# Side-chain replacements in a nanobody against a clostridial spore coat protein

The target is a spore coat protein from Clostridia.

Target sequence: MKNSKREITLNEYDSLEDMLFMEKSLMREYCTAIFSARRKETRVYLVEAFSSVAEDVFFLEDLLAARADQKEKD

Starting nanobody, numbered sequentially along the chain: QVQLQESGGGLVQAGGSLRLSCAGSGRIVDALIVAWFRQAPGKEREFVSSIFRVGGTTVYRDSVKGRFTIARDNAANAVYLQMNSLKPEDTAVYYCAALSSSTYSVYWGQGTQVTVSS

The predicted pose of the binder on its target:
Amino acid sequence: MKNSKREITLNEYDSLEDMLFMEKSLMREYCTAIFSARRKETRVYLVEAFSSVAEDVFFLEDLLAARADQKEKD
Amino acid sequence: QVQLQESGGGLVQAGGSLRLSCAGSGRIVDALIVAWFRQAPGKEREFVSSIFRVGGTTVYRDSVKGRFTIARDNAANAVYLQMNSLKPEDTAVYYCAALSSSTYSVYWGQGTQVTVSS
Repeated sequence: MKNSKREITLNEYDSLEDMLFMEKSLMREYCTAIFSARRKETRVYLVEAFSSVAEDVFFLEDLLAARADQKEKD
Repeated sequence: QVQLQESGGGLVQAGGSLRLSCAGSGRIVDALIVAWFRQAPGKEREFVSSIFRVGGTTVYRDSVKGRFTIARDNAANAVYLQMNSLKPEDTAVYYCAALSSSTYSVYWGQGTQVTVSS
């Protein structure tokens, strides 16, 4: 039995790639803000938000690599 | 205090390659984030690339993706930016920056000049 997760369709693959693009854009903006922040409290907040986005990116990259058919495409 | 120093900059023809290194008096490879920024004359400093300690996630400015690679070398206690297929638009002073995982302090290097001639 395939596990309870359904197979990713082409539209879902494209949507996940778009989400990955947007999340990486957020990471770029967070990095810029973190390194520009003057107050430690502001930087702590931004780092926590950044860490959440970075986790999303890690999981999306792993999901896309596992679901690309892949092997051949990357 | 952690002090960062970039090296590897210089003059190179378009299409060429350079590898920038960032090293410090402390353990740069333990930083939560190490990032490269660049600043061309008359322009604001802009993000180039970063590497995140947890998971090793790397992020790039769109205009350098596929040409630049950031990598961490734990044994050498250094972070590198490999820059391939360089273009005149890449000309700038390149800065390394690190975010301490223990104090959340930010440390900047002094910058290294990269000049790409056509």

Every structure here, and every gain, loss or unchanged result, is a computed estimate rather than a measurement.

## Gly55Tyr + Leu99Lys

Problem: Would Gly55Tyr + Leu99Lys hurt the binder's predicted grip on the target?

Solution: Yes, it is expected to weaken binding greatly, so the starting design stays. Leu99 in the binder's CDR3 rests against target Ile34, Phe35 and Arg43, while Gly55 in CDR2 grazes target Phe58. The candidate has no reliable binding position. Lysine's positive charge may suit neither the hydrophobic pair nor the arginine, though the tyrosine could also contribute.

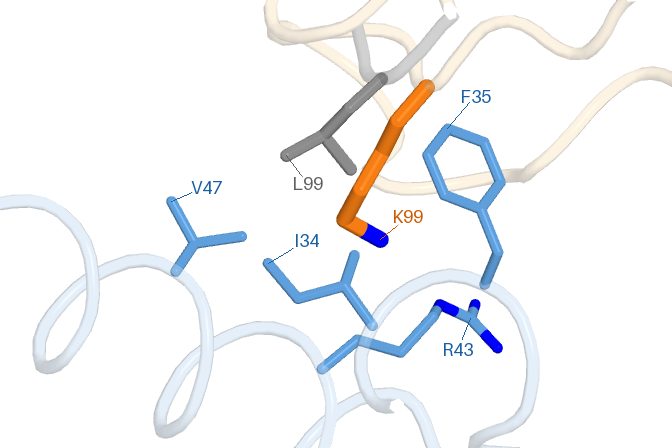
Leu99Lys, with the old side chain gray, the new one orange, and target Ile34, Phe35, Arg43 and Val47 blue. Throughout, dashed lines are the polar contacts of just the one model drawn; the discussion ignores those that don't recur across predictions.

## Phe52Leu + Tyr104Trp

Problem: Does Phe52Leu + Tyr104Trp weaken the modelled interaction?

Solution: No, the prediction is essentially unaffected, and neither replacement is kept. In CDR2, leucine retains phenylalanine's contact with target Phe50 but misses Ala54. In CDR3, tryptophan preserves the backbone hydrogen bond to target Arg43 and the packing on Val44 and Val47, and adds packing against Lys40 and Arg43. Binder Thr57 and Leu99 lose contacts, so gains and losses may cancel.

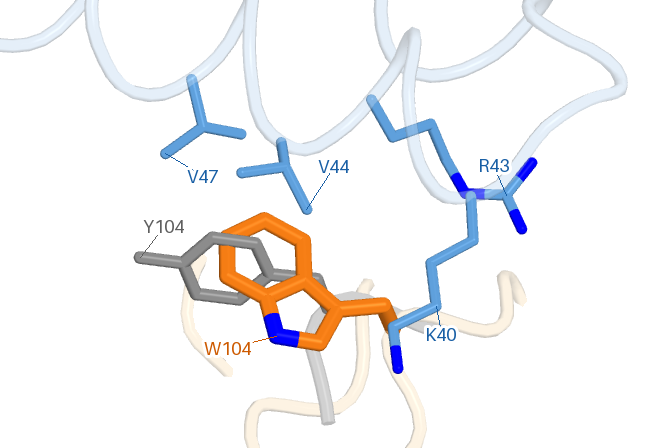
Tyr104Trp with target Lys40, Arg43, Val44 and Val47.

## Leu32Met + Ile33Arg + Ala98Phe

Problem: Does Leu32Met + Ile33Arg + Ala98Phe strengthen predicted binding?

Solution: No, computed binding gets weaker, and the candidate is dropped. Ile33 in CDR1 lies against target Phe35 and Phe50. With arginine there, the binder sits differently, touching target Phe59 and forming a salt bridge with Asp56. Binder positions 32 and 98 lose their faint contacts. The salt bridge apparently cannot repay leaving the aromatic patch.

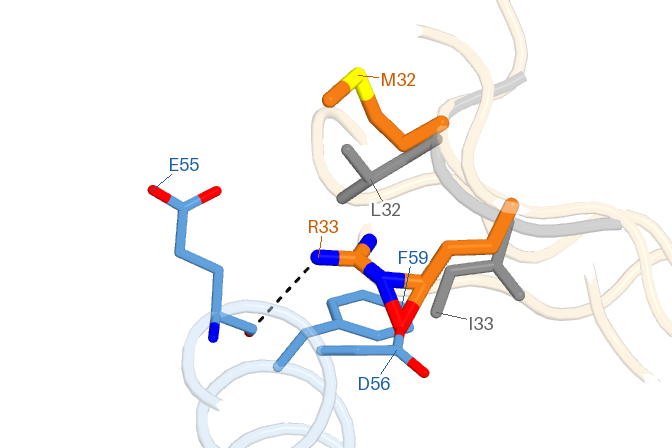
Ile33Arg and Leu32Met with target Glu55, Asp56 and Phe59, the old binder overlaid on the new pose.

## Phe52Leu + Ala98Val + Leu99Asp

Problem: Is Phe52Leu + Ala98Val + Leu99Asp likely to strengthen modelled binding?

Solution: No, it is predicted to weaken it, and is set aside. Binder Asp99 still meets target Ile34 and Phe35 but loses Arg43. Binder Leu52 again misses target Ala54, Thr57 leaves target Met27, and position 98 remains marginal. Since Phe52Leu appears in a neutral candidate, the likelier cost is a carboxylate against hydrophobic side chains.

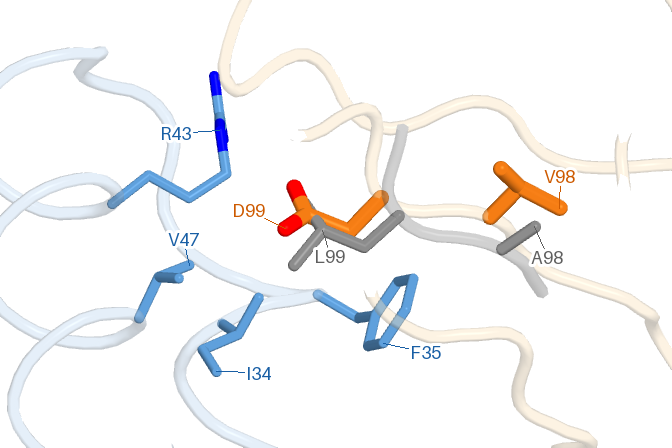
Leu99Asp and Ala98Val with target Ile34, Phe35, Arg43 and Val47.

## Thr103Asn + Tyr104Arg + Ser105Leu

Problem: What is the verdict on Thr103Asn + Tyr104Arg + Ser105Leu?

Solution: Detrimental to predicted binding, so none is adopted. Originally, binder Thr103 and Tyr104 make backbone hydrogen bonds to target Lys40 and Arg43, respectively, and Ser105 brushes that arginine. The tyrosine also covers target Val44 and Val47. The candidate cannot be placed with confidence, perhaps because those valines suit a ring better than a charge.

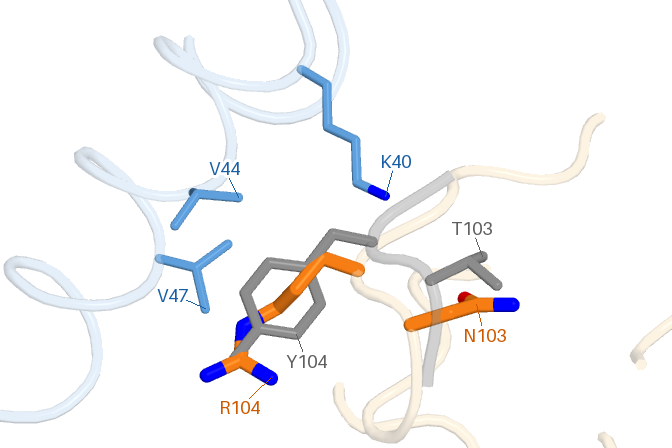
Tyr104Arg and Thr103Asn with target Lys40, Val44 and Val47.

## Ala98Arg + Leu99Pro + Ser105Thr

Problem: Would Ala98Arg + Leu99Pro + Ser105Thr hurt the computed grip?

Solution: Yes, predicted binding falls sharply, and the candidate is discarded. Of these CDR3 residues, only Leu99 has substantial contacts, with target Ile34, Phe35 and Arg43. No dependable complex emerges afterward. Proline may remove that packing and distort the loop, although the neighboring Arg98 could be disruptive too.

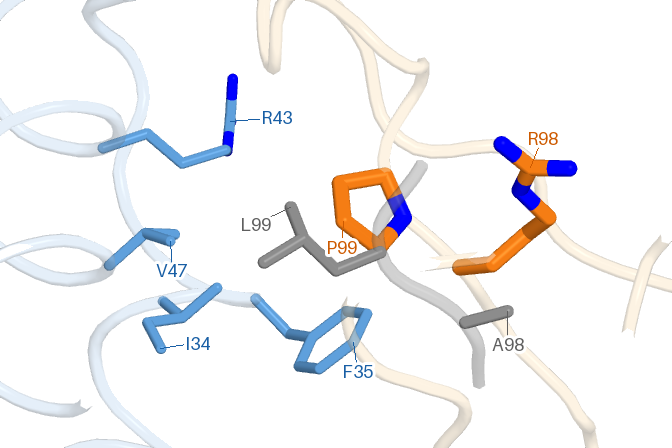
Leu99Pro and Ala98Arg with target Ile34, Phe35, Arg43 and Val47.

## Ala97Tyr + Ala98Leu

Problem: Does Ala97Tyr + Ala98Leu weaken the predicted interaction?

Solution: Yes, it is computed to be far weaker, so both alanines stay. Binder Ala97 sits against target Phe35, which Ala98 only skims. The candidate's placement is uncertain. A rigid tyrosine ring may not fit beside that phenylalanine, but the pair does not isolate its effect.

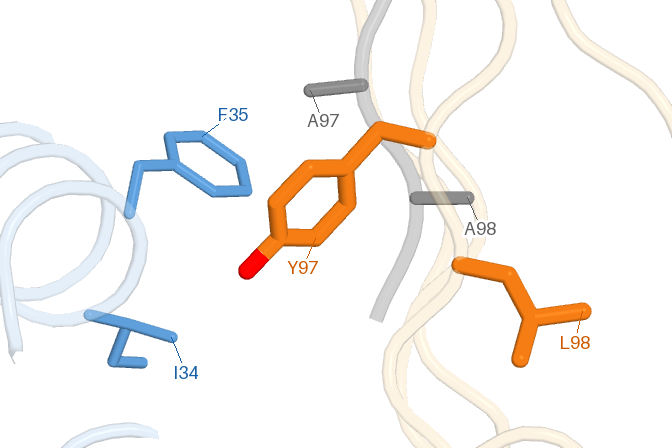
Ala97Tyr and Ala98Leu with target Ile34 and Phe35.

## Ala35Leu + Ala97Met

Problem: Does Ala35Leu + Ala97Met strengthen modelled binding?

Solution: No, predicted binding gets much weaker, and the starting design stands. Both binder alanines touch target Phe35, and enlarging them together leaves no convincing arrangement. They plausibly line a hollow for the ring, which even hydrophobic replacements can overfill.

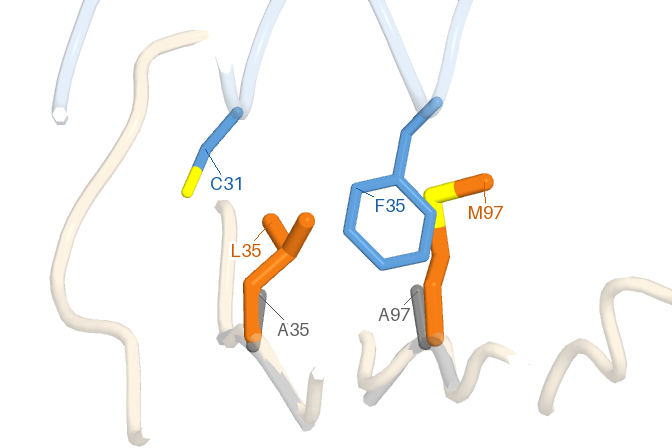
Ala97Met and Ala35Leu overlaid on the earlier design's pose, with target Cys31 and Phe35.

## Leu32Thr + Val106Ile

Problem: Is Leu32Thr + Val106Ile likely to strengthen computed binding?

Solution: Yes, predicted binding improves, making this the best design so far. Like valine, Ile106 in CDR3 meets target Phe35 and Arg43, and binder position 32 still grazes target Val47. Binder Phe37 loses target Thr32, and Leu99 loses target Arg43. Isoleucine's extra carbon might fill space better, but the contacts do not explain the gain.

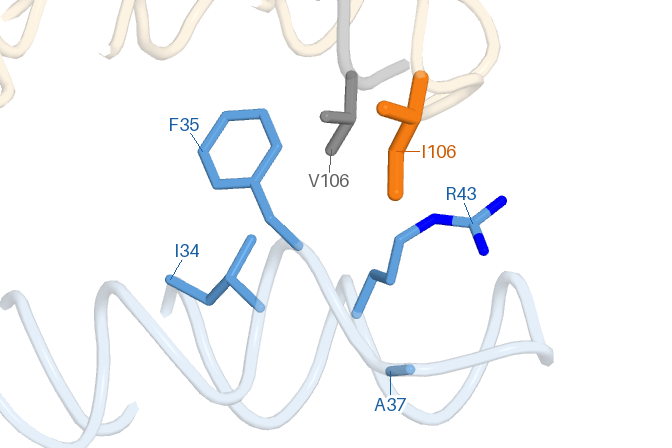
Val106Ile with target Ile34, Phe35, Ala37 and Arg43.

## Ser50Asp + Thr57Gly + Thr103Leu

Problem: What is the verdict on Ser50Asp + Thr57Gly + Thr103Leu?

Solution: Strongly detrimental in the prediction, so it is not kept. In the best design so far, binder Thr57 leans on target Phe50, while Ser50 and Thr103 lightly touch target Cys31 and Lys40, respectively. The candidate finds no clear position. Glycine removes a packing side chain, and aspartate may bury an unpaired charge.

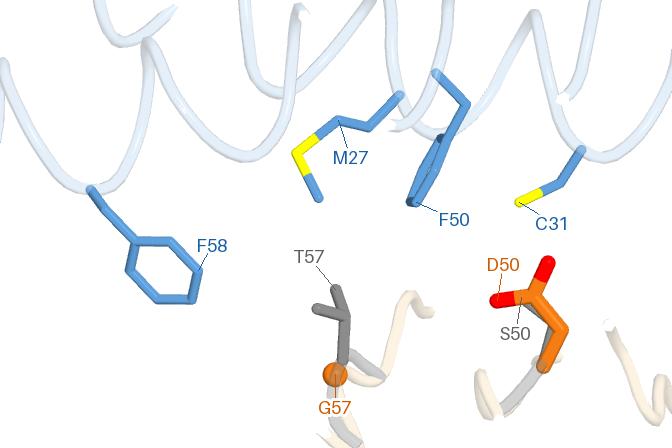
Thr57Gly and Ser50Asp overlaid on the earlier design's pose, with target Met27, Cys31, Phe50 and Phe58.

## Val59Arg + Ala97Gly

Problem: Would Val59Arg + Ala97Gly hurt the modelled grip?

Solution: Yes, binding is expected to weaken severely, and both are dropped. Val59 in CDR2 nestles among target Met27, Arg28, Cys31 and Phe50. With no trustworthy new structure, the causes are inferred: arginine could crowd this site and repel target Arg28, while glycine removes the methyl group facing target Phe35.

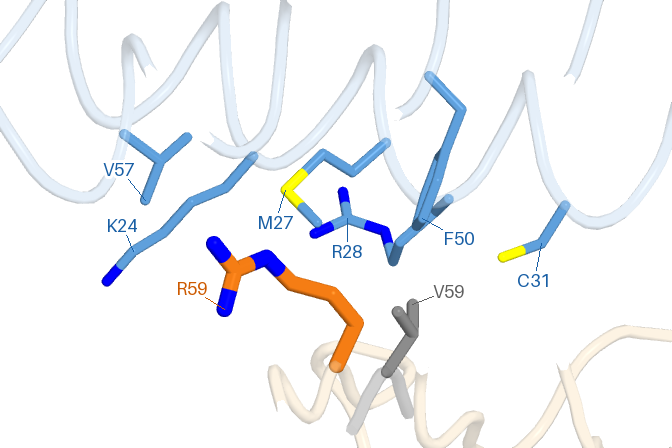
Val59Arg with target Lys24, Met27, Arg28, Cys31, Phe50 and Val57.

## Val29Thr + Tyr104Leu + Ile106Phe

Problem: Does Val29Thr + Tyr104Leu + Ile106Phe weaken the computed interaction?

Solution: Yes, the predicted loss is large, and nothing carries forward. The candidate has no reliable placement. Binder Val29 lacks a steady target contact, which points toward the other two replacements. Leucine may cover target Arg43, Val44 and Val47 less well than tyrosine, and phenylalanine may crowd isoleucine's site against target Phe35 and Arg43.

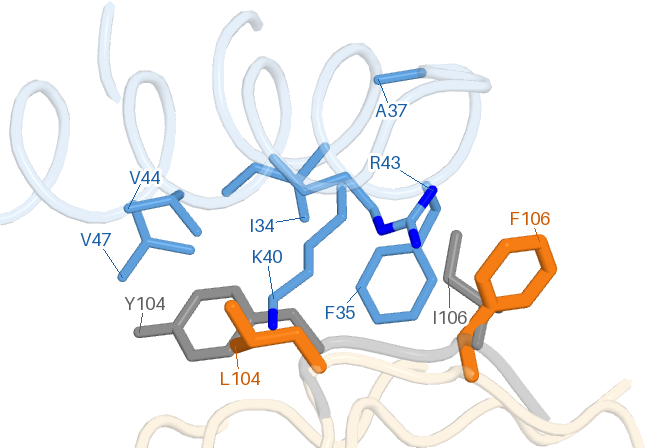
Ile106Phe and Tyr104Leu overlaid on the earlier design's pose, with target residues including Phe35, Arg43, Val44 and Val47.

## Ile33Thr + Thr57Ile + Thr103Glu

Problem: Does Ile33Thr + Thr57Ile + Thr103Glu strengthen predicted binding?

Solution: Yes, computed binding strengthens, and this becomes the best design so far. Binder Ile57 keeps target Phe50 and adds Phe58. Binder Glu103 turns a glancing contact with target Lys40 into a salt bridge, while Thr33 keeps target Phe35 but gives up Ile34. Elsewhere, binder Thr32, Phe37 and Phe52 gain packing against target Val47, Thr32 and Ile34, respectively. Wider hydrophobic coverage and charge pairing plausibly help, though no single replacement can be credited.

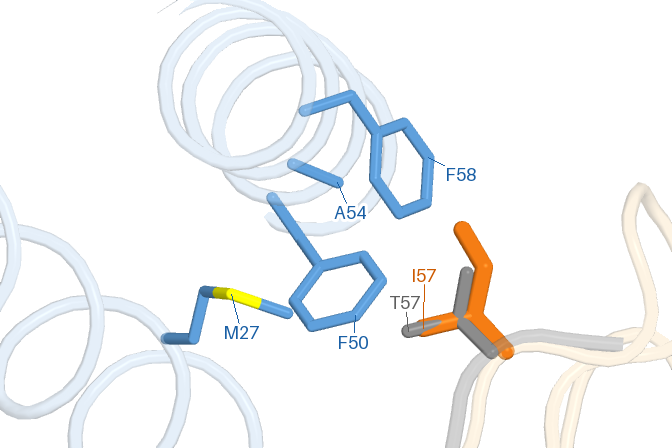
Thr57Ile with target Met27, Phe50, Ala54 and Phe58.

## Phe52Glu + Ser105Thr

Problem: Is Phe52Glu + Ser105Thr likely to strengthen modelled binding?

Solution: No, it is predicted to weaken it greatly, and is left behind. Binder Phe52 covers target Cys31, Ile34 and Phe50, whereas glutamate meets Met27 and Phe50. Other contacts shift: binder Ile57, for example, trades target Phe50 for Met27 and Val57. Binder position 105 still only brushes target Arg43, so charge on a hydrophobic patch is the likelier problem.

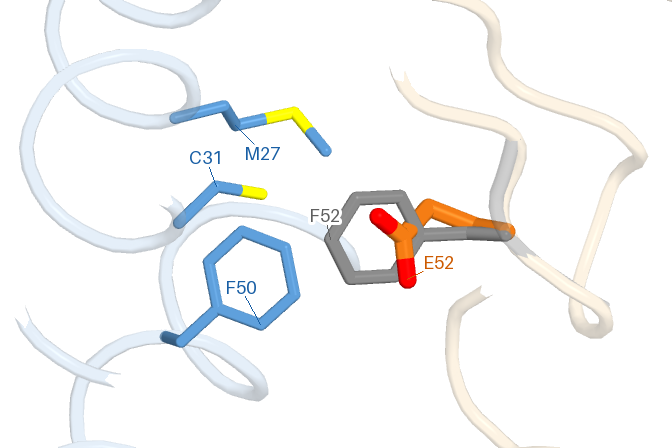
Phe52Glu with target Met27, Cys31 and Phe50, the old binder overlaid on the new pose.

## Phe52Arg + Tyr104Gly

Problem: What is the verdict on Phe52Arg + Tyr104Gly?

Solution: Highly detrimental to predicted binding, so both rings stay. The binder relocates, with Arg52 hydrogen bonding to target Ser52 and forming salt bridges with Glu55 and Asp56. Binder Gly104 merely skims target Phe59 and Leu63, in place of tyrosine's hold on Arg43, Val44 and Val47. The new polar contacts seem a poor exchange for two aromatic anchors.

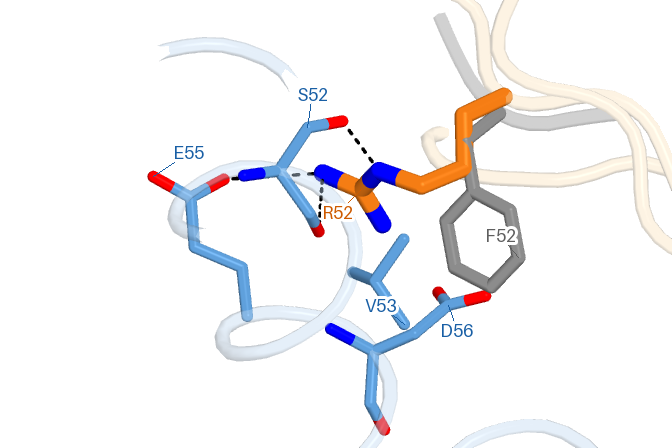
Phe52Arg with target Ser52, Val53, Glu55 and Asp56, the old binder overlaid on the new pose.

## Ser50Ala + Ala97Leu

Problem: Would Ser50Ala + Ala97Leu hurt the computed grip?

Solution: No, binding is expected to hold steady, though the pair is not adopted. Binder position 50 still grazes target Cys31. Binder Leu97 keeps alanine's contact with target Phe35, while framework Trp108 loses its own, suggesting that one takes over from the other. Position 97 can therefore accept some extra bulk, and size there is unlikely to be the whole reason for the earlier losses.

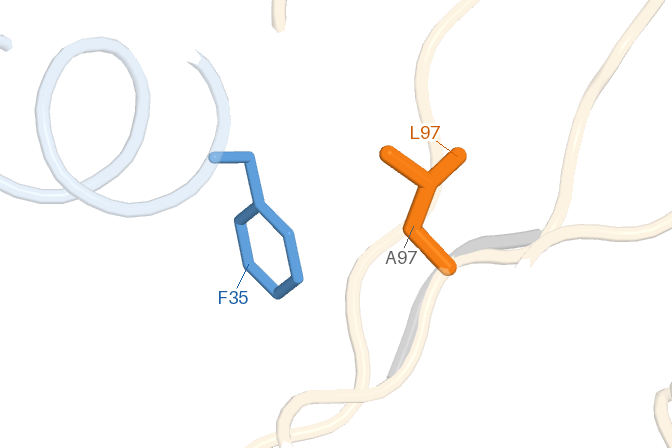
Ala97Leu with target Phe35.

## Phe52Tyr + Ala97Asp

Problem: Does Phe52Tyr + Ala97Asp weaken the modelled interaction?

Solution: Yes, predicted binding is far weaker, and the candidate is rejected. No well-defined complex results. Aspartate would put a charge where alanine meets target Phe35, and tyrosine would add a hydroxyl near target Cys31, Ile34 and Phe50. Either group may be costly to strip of water.

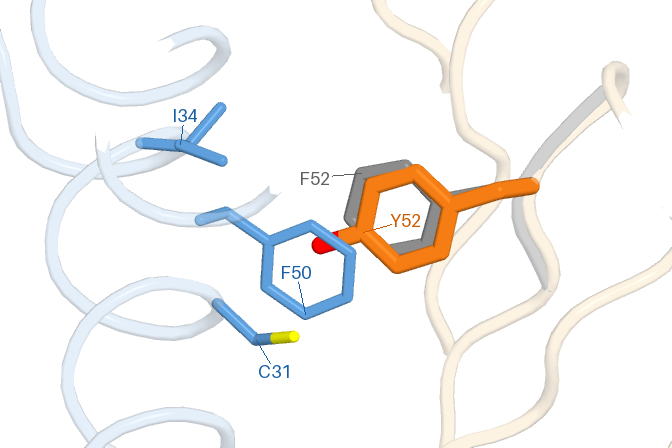
Phe52Tyr overlaid on the earlier design's pose, with target Cys31, Ile34 and Phe50.

## What this target wants from a binder

The best design overall carries Leu32Thr + Ile33Thr + Thr57Ile + Thr103Glu + Val106Ile. It is predicted to bind far better than the start, with moderate confidence in the modelled interface.

Final sequence: QVQLQESGGGLVQAGGSLRLSCAGSGRIVDATTVAWFRQAPGKEREFVSSIFRVGGITVYRDSVKGRFTIARDNAANAVYLQMNSLKPEDTAVYYCAALSSSEYSIYWGQGTQVTVSS

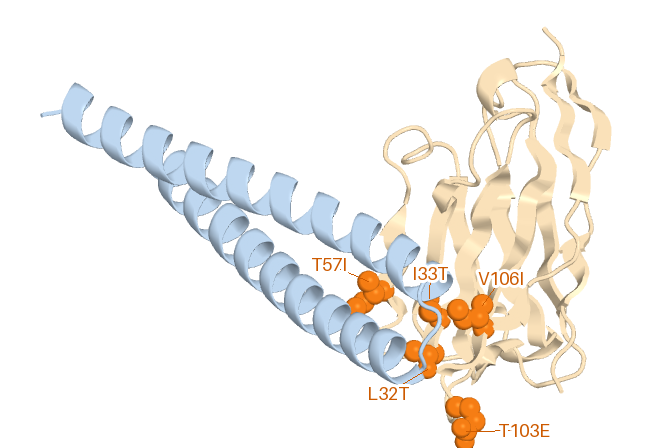
The whole final complex, with the target pale blue, the binder pale orange, and side chains that differ from the start as orange spheres.

The predictions favor an uncharged, largely hydrophobic enclosure for target Phe35, built from binder Thr33, Ala35, Phe37, Ala97, Leu99, Ile106 and Trp108. Position 97 also accepts leucine, at least alongside Ser50Ala. A second hydrophobic group, binder Phe52, Ile57 and Val59, covers target Phe50 and its neighbors. Binder position 104 does best with an aromatic side chain, tyrosine or tryptophan, over target Val44 and Val47.

Charge appears to fit where it finds a partner without displacing this packing, as binder Asp62 does with target Arg28, and Glu103 with target Lys40.

Because every candidate combines replacements, advice on single positions remains an inference. The predictions favor avoiding charge at binder positions 33, 52, 59, 97 and 99, proline at 99, loss of the ring at 104, aromatic bulk at 97 or 106, and enlargement of 35 and 97 together.